Substitutions in a minibinder against proline iminopeptidase

The starting design is a helical minibinder of 86 residues that rests mainly by its first and third helices on a leucine-rich helical surface of its target, proline iminopeptidase from Paenibacillus dendritiformis. All structures and binding effects described here are computed, and none is measured.

Target sequence: MTMAVYRSAPIYNVLNVNGMKTHYRREGSGRPVILLHGGILSLHDYDASVPLLSERYDVIGLDRPGYGYSERDAGQVMTPERQSEWLHQVLTALRVEKPIIVGHSWSGLMALAYALNHPGEAAGLVLLAPAAYGGRAYPAGRLDALLYRGIRSSVLGPHLMRELLMPLARPLAAMSVKGAFAPAPVPAAYMERAYELWCRPSQIRANREDVYYFSQAAEQLSPRYPALSVPTVIAVGDKEPYRPELKSLRLHRDIPHSTLLTVRDAYHMLPVTHPEAVAEALALLEERTDIRHH

Starting design: RRDFDEDDIRVVRKFTKILRKFLDRWDEDDVDPAEALKEFKKAASGNFSDDEQRVIEVLMAIVFAFAFGGFDDDDVRDFMRRFRRR

Here is the predicted structure of the unmutated complex.
């Protein structure tokens, strides 16, 4: 028997929500904890975190619409706010109450939208290197808009996907993943997972739509951050390369009751590189929330 | 609706094939946008007519923006100027 066995990304559980399949992983028991990945890959961003967290929590990792094995309705724009409503529908279907919501990078905005639009329904937020503001804090230029509009075109989109994007899916995945980890090395298993998942057209469509709509959604939502009442921990690497002064540090100022956790020797991809920091952020959140846990 | 015809599709397919072969040879750890652009232009020399060059410029810009996201319009203009120099 050879020890070298090819493995594809695991398929865990599938739930239909409003006609779209949602792929998720659920392990453990206790307070529900929802794990939301950023703009690059899938629920597998938390593969190292889940074993640490499931000892104490009911851990639910979700593939966001179009990522991994979750569907995304091509006829509907899934803005950050609409993805927060998707999350609400998923949690309702799973009968999850008072979760802690963990959002990484891009998903910081949808986690904030959830807490602001559904007050009292989350027990807390843990935001990992979050993106939360538009403009210079999340630069997306004319070429990003051109690519997205091309992909959305009923005439041009199929040609771009078939003739350009799919034949280049592996090198595009490598470049995007390396950018997200930079300057840290990419774990080999992560890269292999990325190669597998970026061969799915839905992954590219979801990524480009998410980039296109982020800044305007963040500009609409960010004035409401001072009104956020839910317990919040913001974790950021001490070597975060992506303008932490415009993102995590600004967000901490705008949510004055939040706690800032600076993770040592860490860059952007905290859930992959520092899974123990996710556990630490959750513990810190619970220390702050209420004596009634006792 | 769309300006894409069979000649445009042929150019895109040819570009994609050349770029993929180039990327398969090149060490991905050393990929720098400026160096990648320079080396690709050298590898693609003679494979595209002057009329095809504008399509190639757009395709390179798309790959650049996608692969190295977070670049603003000034970065894109600088990329396009460097790509057009011969």
């Amino acid at each position: 028997m050879t020890m070298a066995v090819y493995r594809s990304a695991p398929i865990y559980n599938v739930l239909n929500v409003n006609g779209m399949k949602t792929h998720y992983r659920r392990e453990g028991s206790g307070r529900p904890v929802i794990l939301l990945h950023g703009g690059i890959l899938s629920l597998h961003d938390y593969d190292a975190s889940v074993p640490l967290l499931s000892e104490r929590y009911d851990v639910i990792g979700l593939d966001r619409p179009g990522y991994g094995y979750s569907e995304r309705d091509a006829g509907q724009v899934m803005t950050p706010e609409r993805q927060s409503e998707w999350l609400h529908q998923v949690l309702t279907a799973l009968r999850v109450e008072k979760p802690i919501i963990v959002g990484h990078s891009w998903s910081g905005l949808m986690a904030l939208a959830y807490a602001l639009n559904h007050p009292g329904e989350a027990a807390g937020l843990v935001l990992l290197a979050p993106a939360a503001y538009g403009g210079r804090a999340y630069p997306a230029g004319r070429l990003d808009a051109l690519l997205y509009r091309g992909i959305r075109s009923s005439v041009l989109g199929p040609h771009l996907m078939r003739e350009l994007l799919m034949p280049l899916a592996r090198p595009l995945a490598a470049m995007s993943v390396k950018g997200a980890f930079a300057p840290a090395p990419v774990p080999a298993a992560y890269m292999e997972r990325a190669y597998e998942l970026w061969c799915r057209p839905s992954q590219i469509r979801a990524n480009r739509e998410d980039v296109y709509y982020f800044s305007q959604a963040a500009e609409q939502l960010s004035p409401r951050y001072p009104a956020l009442s839910v317990p919040t921990v913001i974790a950021v690497g001490d070597k975060e390369p992506y303008r932490p002064e415009l993102k995590s540090l600004r967000l901490h100022r705008d949510i004055p009751h939040s706690t800032l956790l600076t993770v040592r020797d860490a860059y952007h991809m905290l859930p992959v590189t520092h899974p123990e920091a996710v556990a630490e952020a959750l513990a810190l959140l619970e220390e702050r929330t209420d004596i009634r846990h006792h | 609706r769309r300006d894409f015809d069979e000649d445009d599709i042929r150019v895109v397919r040819k570009f994609t094939k050349i770029l993929r072969k180039f990327l398969d040879r090149w060490d991905e750890d050393d990929v720098d946008p400026a160096e990648a652009l320079k080396e690709f232009k050298k590898a693609a020399s003679g494979n595209f007519s002057d009329d095809e060059q504008r399509v190639i410029e757009v395709l390179m810009a798309i790959v650049f923006a996608f692969a190295f996201g977070g670049f603003d319009d000034d970065d894109v203009r600088d990329f396009m100027r460097r790509f057009r120099r011969r």

The binder's first helix runs along the target from His159 to Lys178, while its third meets target Leu143, Leu147, Met175 and Trp198. Each new design is made from, and compared with, the best so far, called the reference. Substitutions are always in the binder.

What happens when Leu19 goes to Met and Asp73 to Lys? Leu19, in the first helix, grazes target Leu168. Asp73, in the fourth, forms a salt bridge with target Arg142 and hydrogen bonds to its backbone.

Result: Predicted affinity is higher, and this design becomes the reference. Met19 packs against target Leu168, and binder Phe66 gains target Leu165. Lys73 has no steady partner, and binder Val76 loses target Leu143, but binder Arg77 no longer lies near the like charge of target Arg142. Better packing or less repulsion may be responsible, though neither substitution is tested alone.

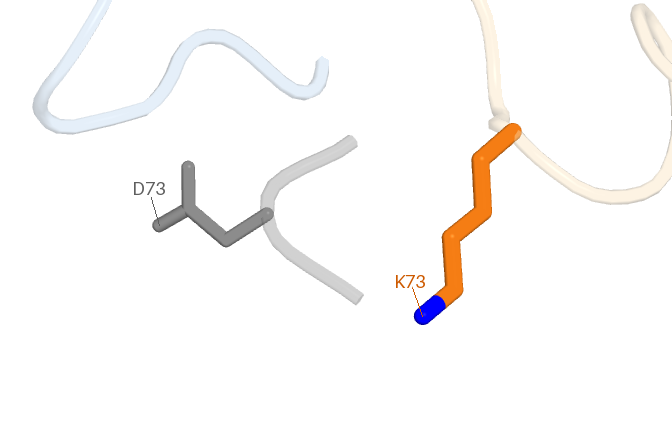
Asp73 to Lys, with the old side chain gray and the new one orange; target residues, blue in close-ups, are too distant to appear here. The close-ups each come from a single predicted structure, whose polar contacts are dashed; the text counts only contacts that most of the models share.

How does Val63 to Glu fare? This third-helix valine lightly touches target Leu164, Leu168 and Leu172.

Result: Predicted binding is far weaker, and the binder cannot be placed with confidence. A carboxylate among leucines would probably give up water without finding a compensating partner.

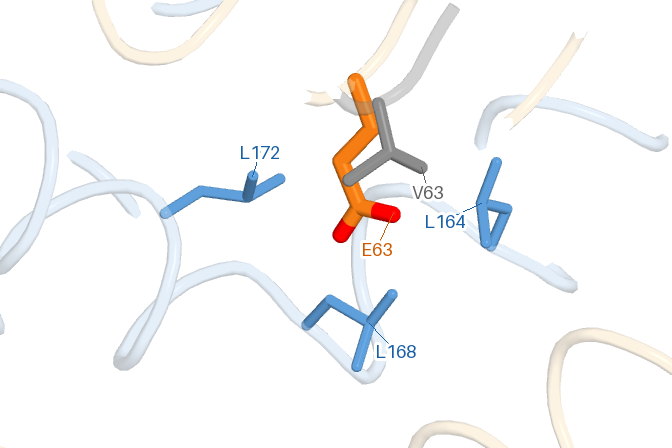
Val63 to Glu, beside target Leu164, Leu168 and Leu172.

What follows from Arg20 to Asn with Leu59 to Met? Arg20, in the first helix, hydrogen bonds to the backbone of target Pro167 and lies against Leu168 and Pro171. Leu59, in the third, brushes target Leu164.

Result: The pair is predicted to be strongly deleterious, leaving no reliable pose. Asparagine may be too short to replace arginine's contacts, but Met59 could also be at fault.

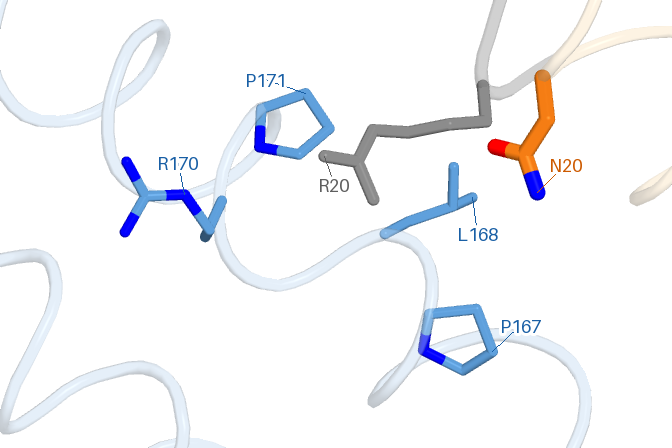
Arg20 to Asn, with target Pro167, Leu168, Arg170 and Pro171.

Does Phe68 to Arg make a difference? The ring sits in the third helix, against target Met175.

Result: The substitution is predicted to be neutral and is not kept. The pose shifts, and Arg68 forms a salt bridge with target Asp144 while approaching the positive target Arg208. Binder Ile62 loses target Leu146. Gains and costs plausibly cancel.

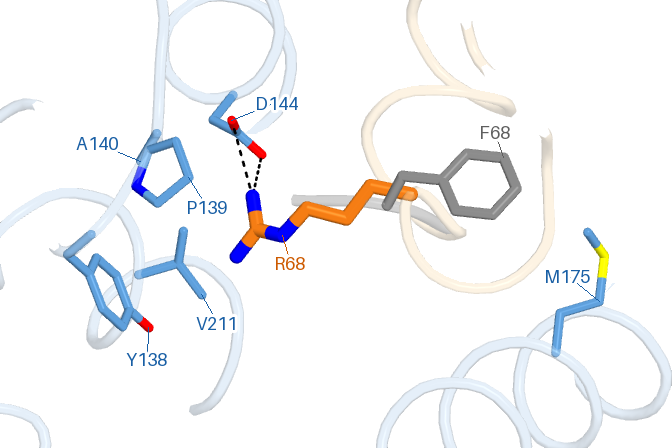
Phe68 to Arg, among target residues including Tyr138, Asp144 and Met175.

What about Met19 to Phe, Arg20 to His and Ile62 to Leu together? Met19 touches target Leu168, Arg20 bonds to the target's Pro167 backbone, and Ile62, in the third helix, meets target Leu146 and Leu147.

Result: Predicted affinity is much lower, with no dependable placement. All these substitutions reshape side chains that already contact the target, so poor fit is plausible, but their effects cannot be separated.

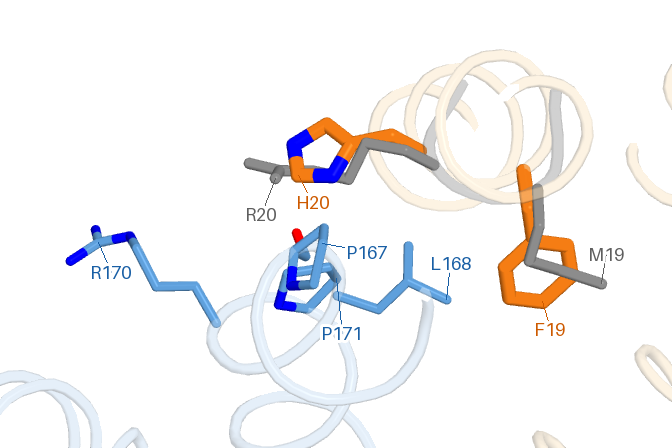
Arg20 to His and Met19 to Phe, near target Pro167, Leu168, Arg170 and Pro171.

How does Arg20 to His behave alongside Gly69 to Ala? Arg20 contacts target Pro167, Leu168 and Pro171, whereas Gly69, in the loop after the third helix, has no steady target contact.

Result: Predicted binding is much weaker, and the pose is uncertain. Loss of Arg20 is a recurring suspect, although it never changes alone, and alanine could restrict a loop that needs glycine's flexibility.

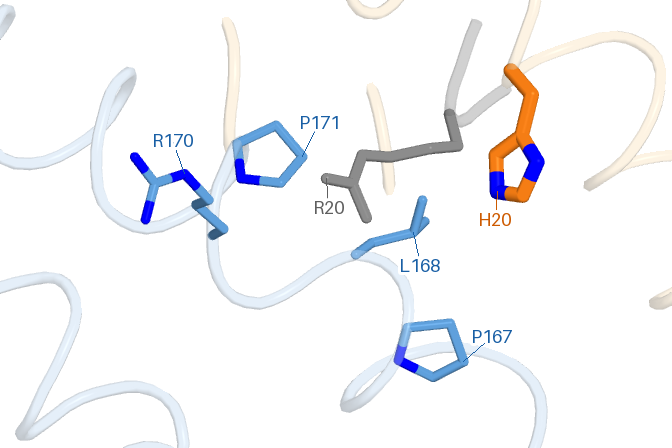
Arg20 to His, overlaid beside target Pro167, Leu168, Arg170 and Pro171.

What does Arg85 to Asn do? Arg85 lies in the binder's tail and makes no lasting contact with the target.

Result: Predicted affinity is about the same, and the reference stays. Asn85 also finds no partner, which probably explains the indifference.

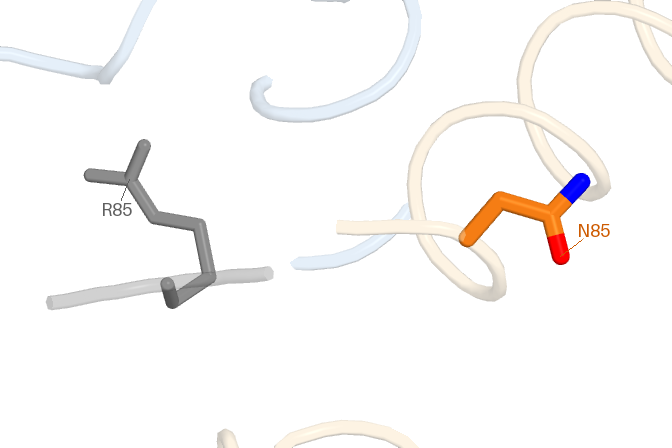
Arg85 to Asn, with no target residue near enough to draw.

What is the effect of Gly70 to Phe? This glycine, in the loop after the third helix, only skims target Tyr138 and Pro139.

Result: The substitution is predicted to be beneficial and is carried forward. Phe70 packs against target Ile40, Gly179, Ala180 and Tyr242, and binder Val63 settles against target Leu168. As the only substitution, it earns the credit, probably because the ring fills a largely nonpolar space that glycine leaves empty.

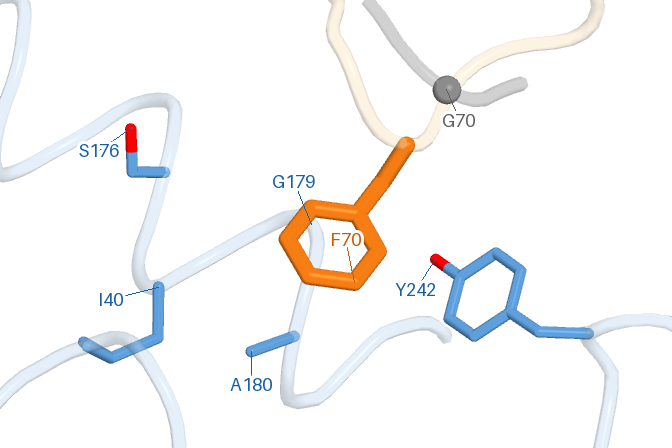
Gly70 to Phe, with target Ile40, Ser176, Gly179, Ala180 and Tyr242.

How do Arg20 to Tyr, Phe66 to Ile and Ala67 to Ile combine? Arg20 holds the target's Pro167 backbone, close to the like charge of target Arg170. In the third helix, Phe66 contacts target Leu147, Leu165, Leu172, Trp198, Ile204 and Arg208, and Ala67 touches target Met175.

Result: Predicted affinity is far lower, and no convincing pose emerges. Losing arginine's hydrogen bond or crowding position 67 could contribute, but this design does not single out any substitution.

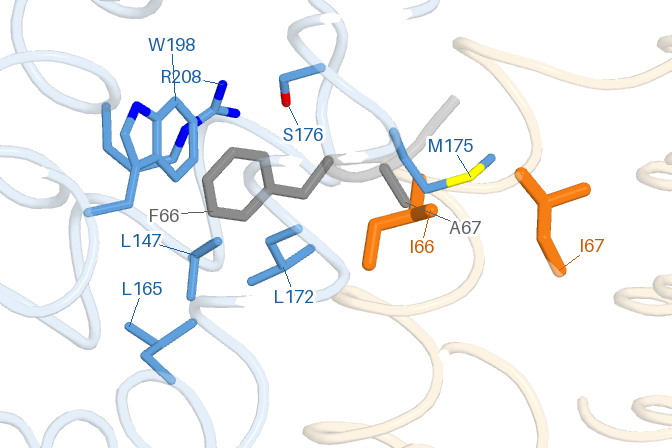
Phe66 to Ile and Ala67 to Ile, overlaid near target residues including Leu147, Leu172, Met175 and Trp198.

What if Phe66 to Ile comes with Asp27 to Tyr and Arg77 to Glu? Phe66 occupies the patch around target Leu147, Leu172 and Trp198. Asp27, in the first helix, forms a salt bridge with target Lys178, and Arg77, in the fourth, has no steady partner.

Result: Predicted binding is stronger, and all three substitutions enter the reference. Tyr27 packs against target Ala174, Met175, Lys178 and Met191, with a backbone hydrogen bond to Lys178, which now pairs with binder Asp30. Ile66 retains target Leu147, Leu172 and Trp198 and adds a backbone hydrogen bond to target Ser176. Glu77 rests against target Arg142 and Leu143, bonding to the Arg142 backbone. These gains seem to outweigh the contacts lost. Isoleucine is evidently acceptable at position 66 here, though not necessarily the source of the improvement.

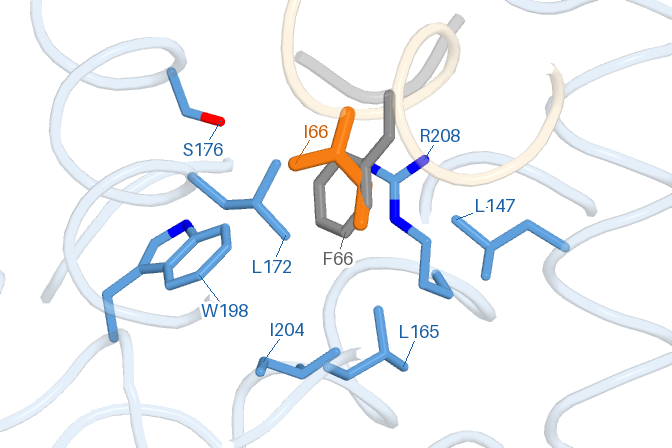
Phe66 to Ile, among target residues including Leu147, Leu172, Ser176 and Trp198.

What comes of Arg2 to Lys with Ala65 to Pro? Arg2, in the opening loop, has no regular target contact, while Ala65, in the third helix, touches target Leu143 and Asp144.

Result: The pair is predicted to be neutral and is not adopted. Lys2 remains free, Pro65 keeps target Leu143 but not Asp144, and binder Val63 gains target Leu164. Proline often disrupts helices, yet seems tolerated here.

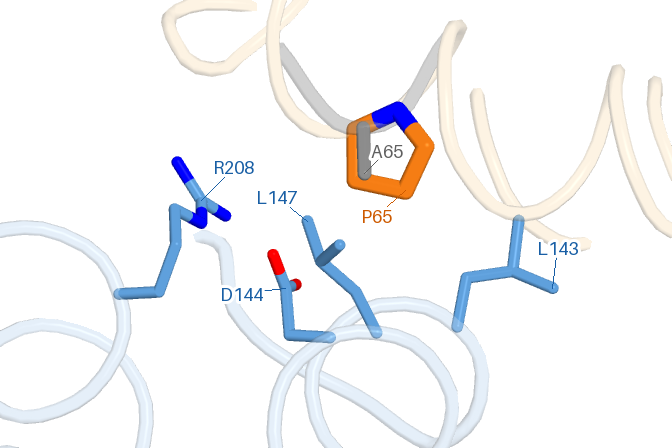
Ala65 to Pro, with target Leu143, Asp144, Leu147 and Arg208.

Does Phe4 to Val matter? Phe4 reaches from the opening loop to target Leu156 and His159.

Result: Predicted binding is essentially unchanged, so Phe4 stays. Val4 keeps only target His159, while binder Glu77 gains a hydrogen bond to the target's Leu143 backbone. The ring's extra reach may contribute little.

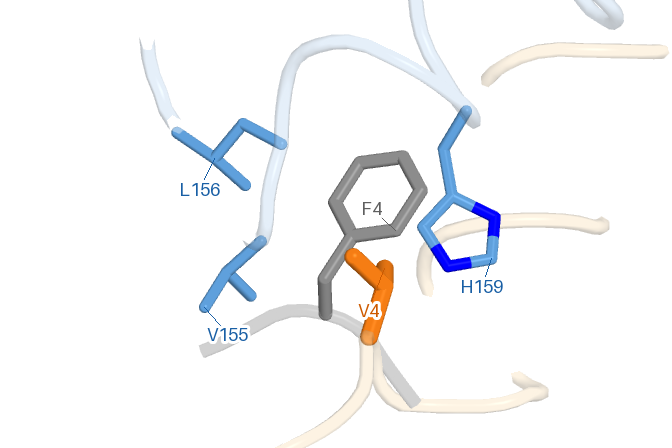
Phe4 to Val, beside target Val155, Leu156 and His159.

How do Ala65 to Met and Phe68 to Ser fare together? Ala65 lies against target Leu143 and Asp144, and Phe68 against target Met175.

Result: Predicted affinity is lower, and the reference stands. Met65 adds target Leu147, but Ser68 makes no steady contact. Binder Ile62 loses target Leu160 and Leu164, and binder Asp72 loses its salt bridge with target Arg136. Since arginine replaces Phe68 harmlessly in an earlier design, losing the ring seems an incomplete explanation. Methionine's bulk or serine's small size may disturb the neighboring contacts.

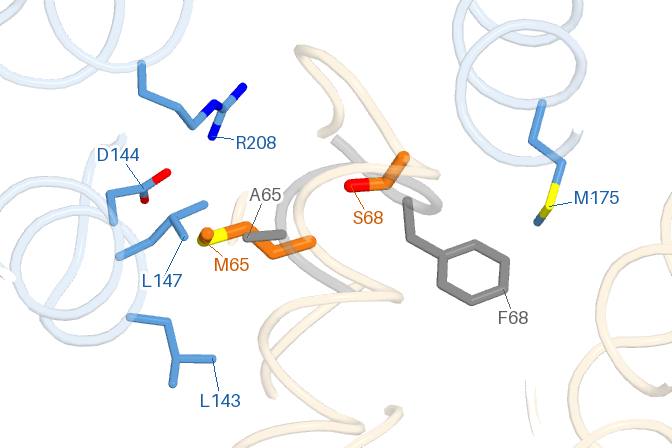
Ala65 to Met and Phe68 to Ser, near target residues including Leu143, Asp144, Leu147 and Met175.

What happens with Ala61 to Trp and Val63 to Phe? Both sit in the third helix, Ala61 just reaching target Leu143 and Leu146, and Val63 grazing target Leu164, Leu168 and Leu172.

Result: This design is predicted to be strongly deleterious, and its position on the target is unresolved. Light contact need not mean spare room, and either ring might wedge the surfaces apart.

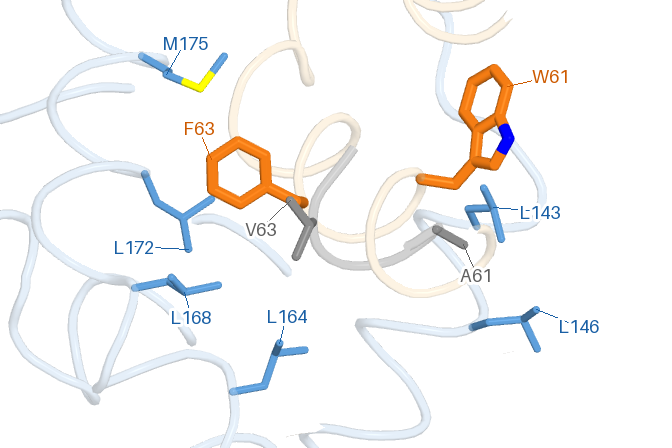
Ala61 to Trp and Val63 to Phe, with target residues including Leu143, Leu146, Leu164, Leu168 and Leu172.

What does Asp74 to Trp bring? Asp74, in the fourth helix, forms a salt bridge with target Arg136.

Result: Predicted affinity is about level, and the substitution is not kept. Trp74 leans on target Pro139, and binder Ala65 loses target Asp144. The new packing may roughly repay the lost salt bridge.

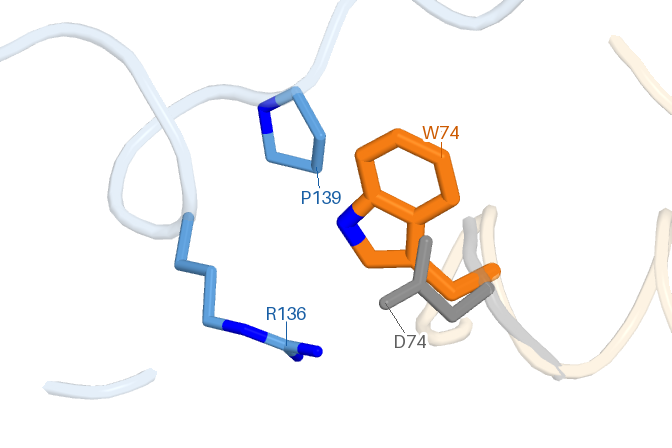
Asp74 to Trp, beside target Arg136 and Pro139.

The best design carries Leu19 to Met, Asp27 to Tyr, Phe66 to Ile, Gly70 to Phe, Asp73 to Lys and Arg77 to Glu. Its predicted binding is far stronger than the starting design's, and its interface is modelled with confidence. Lys73, initially unpartnered, now forms a salt bridge with target Asp144.

Final design: RRDFDEDDIRVVRKFTKIMRKFLDRWYEDDVDPAEALKEFKKAASGNFSDDEQRVIEVLMAIVFAIAFGFFDKDDVEDFMRRFRRR

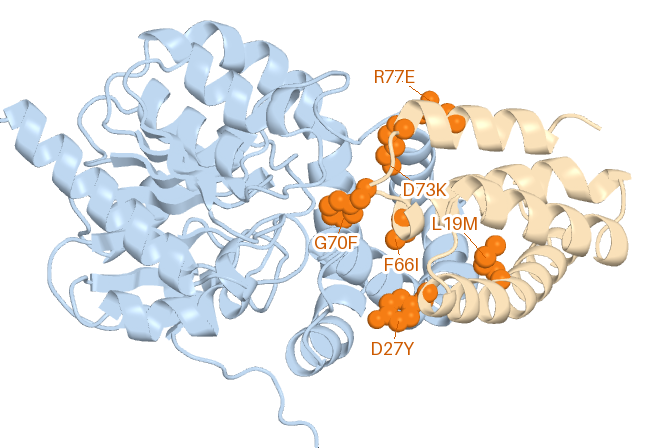
The final complex, with the target pale blue, the binder pale orange and side chains that differ from the start as orange spheres.

The predictions favor a binder that covers the target's leucine-rich surface with fitted nonpolar side chains, such as Met19, Leu23, Ile62 and Ile66. The clearest single gain is an aromatic ring at binder position 70, reaching target Ile40 and Tyr242. Tyr27 against target Met175 and Glu77 beside target Arg142 belong to a favored combination. Around this core, binder Arg13, Asp30, Asp72 and Lys73 meet opposite charges, and Thr16 and Arg20 hydrogen bond to the target's backbone. Binder positions 2, 4, 74 and 85 tolerate the replacements tried.

The predictions also favor keeping Arg20, although it is only ever replaced alongside other residues, and a modest nonpolar side chain at position 63. They disfavor a negative charge at 63, large rings at 61 and 63 together, and Met65 combined with Ser68.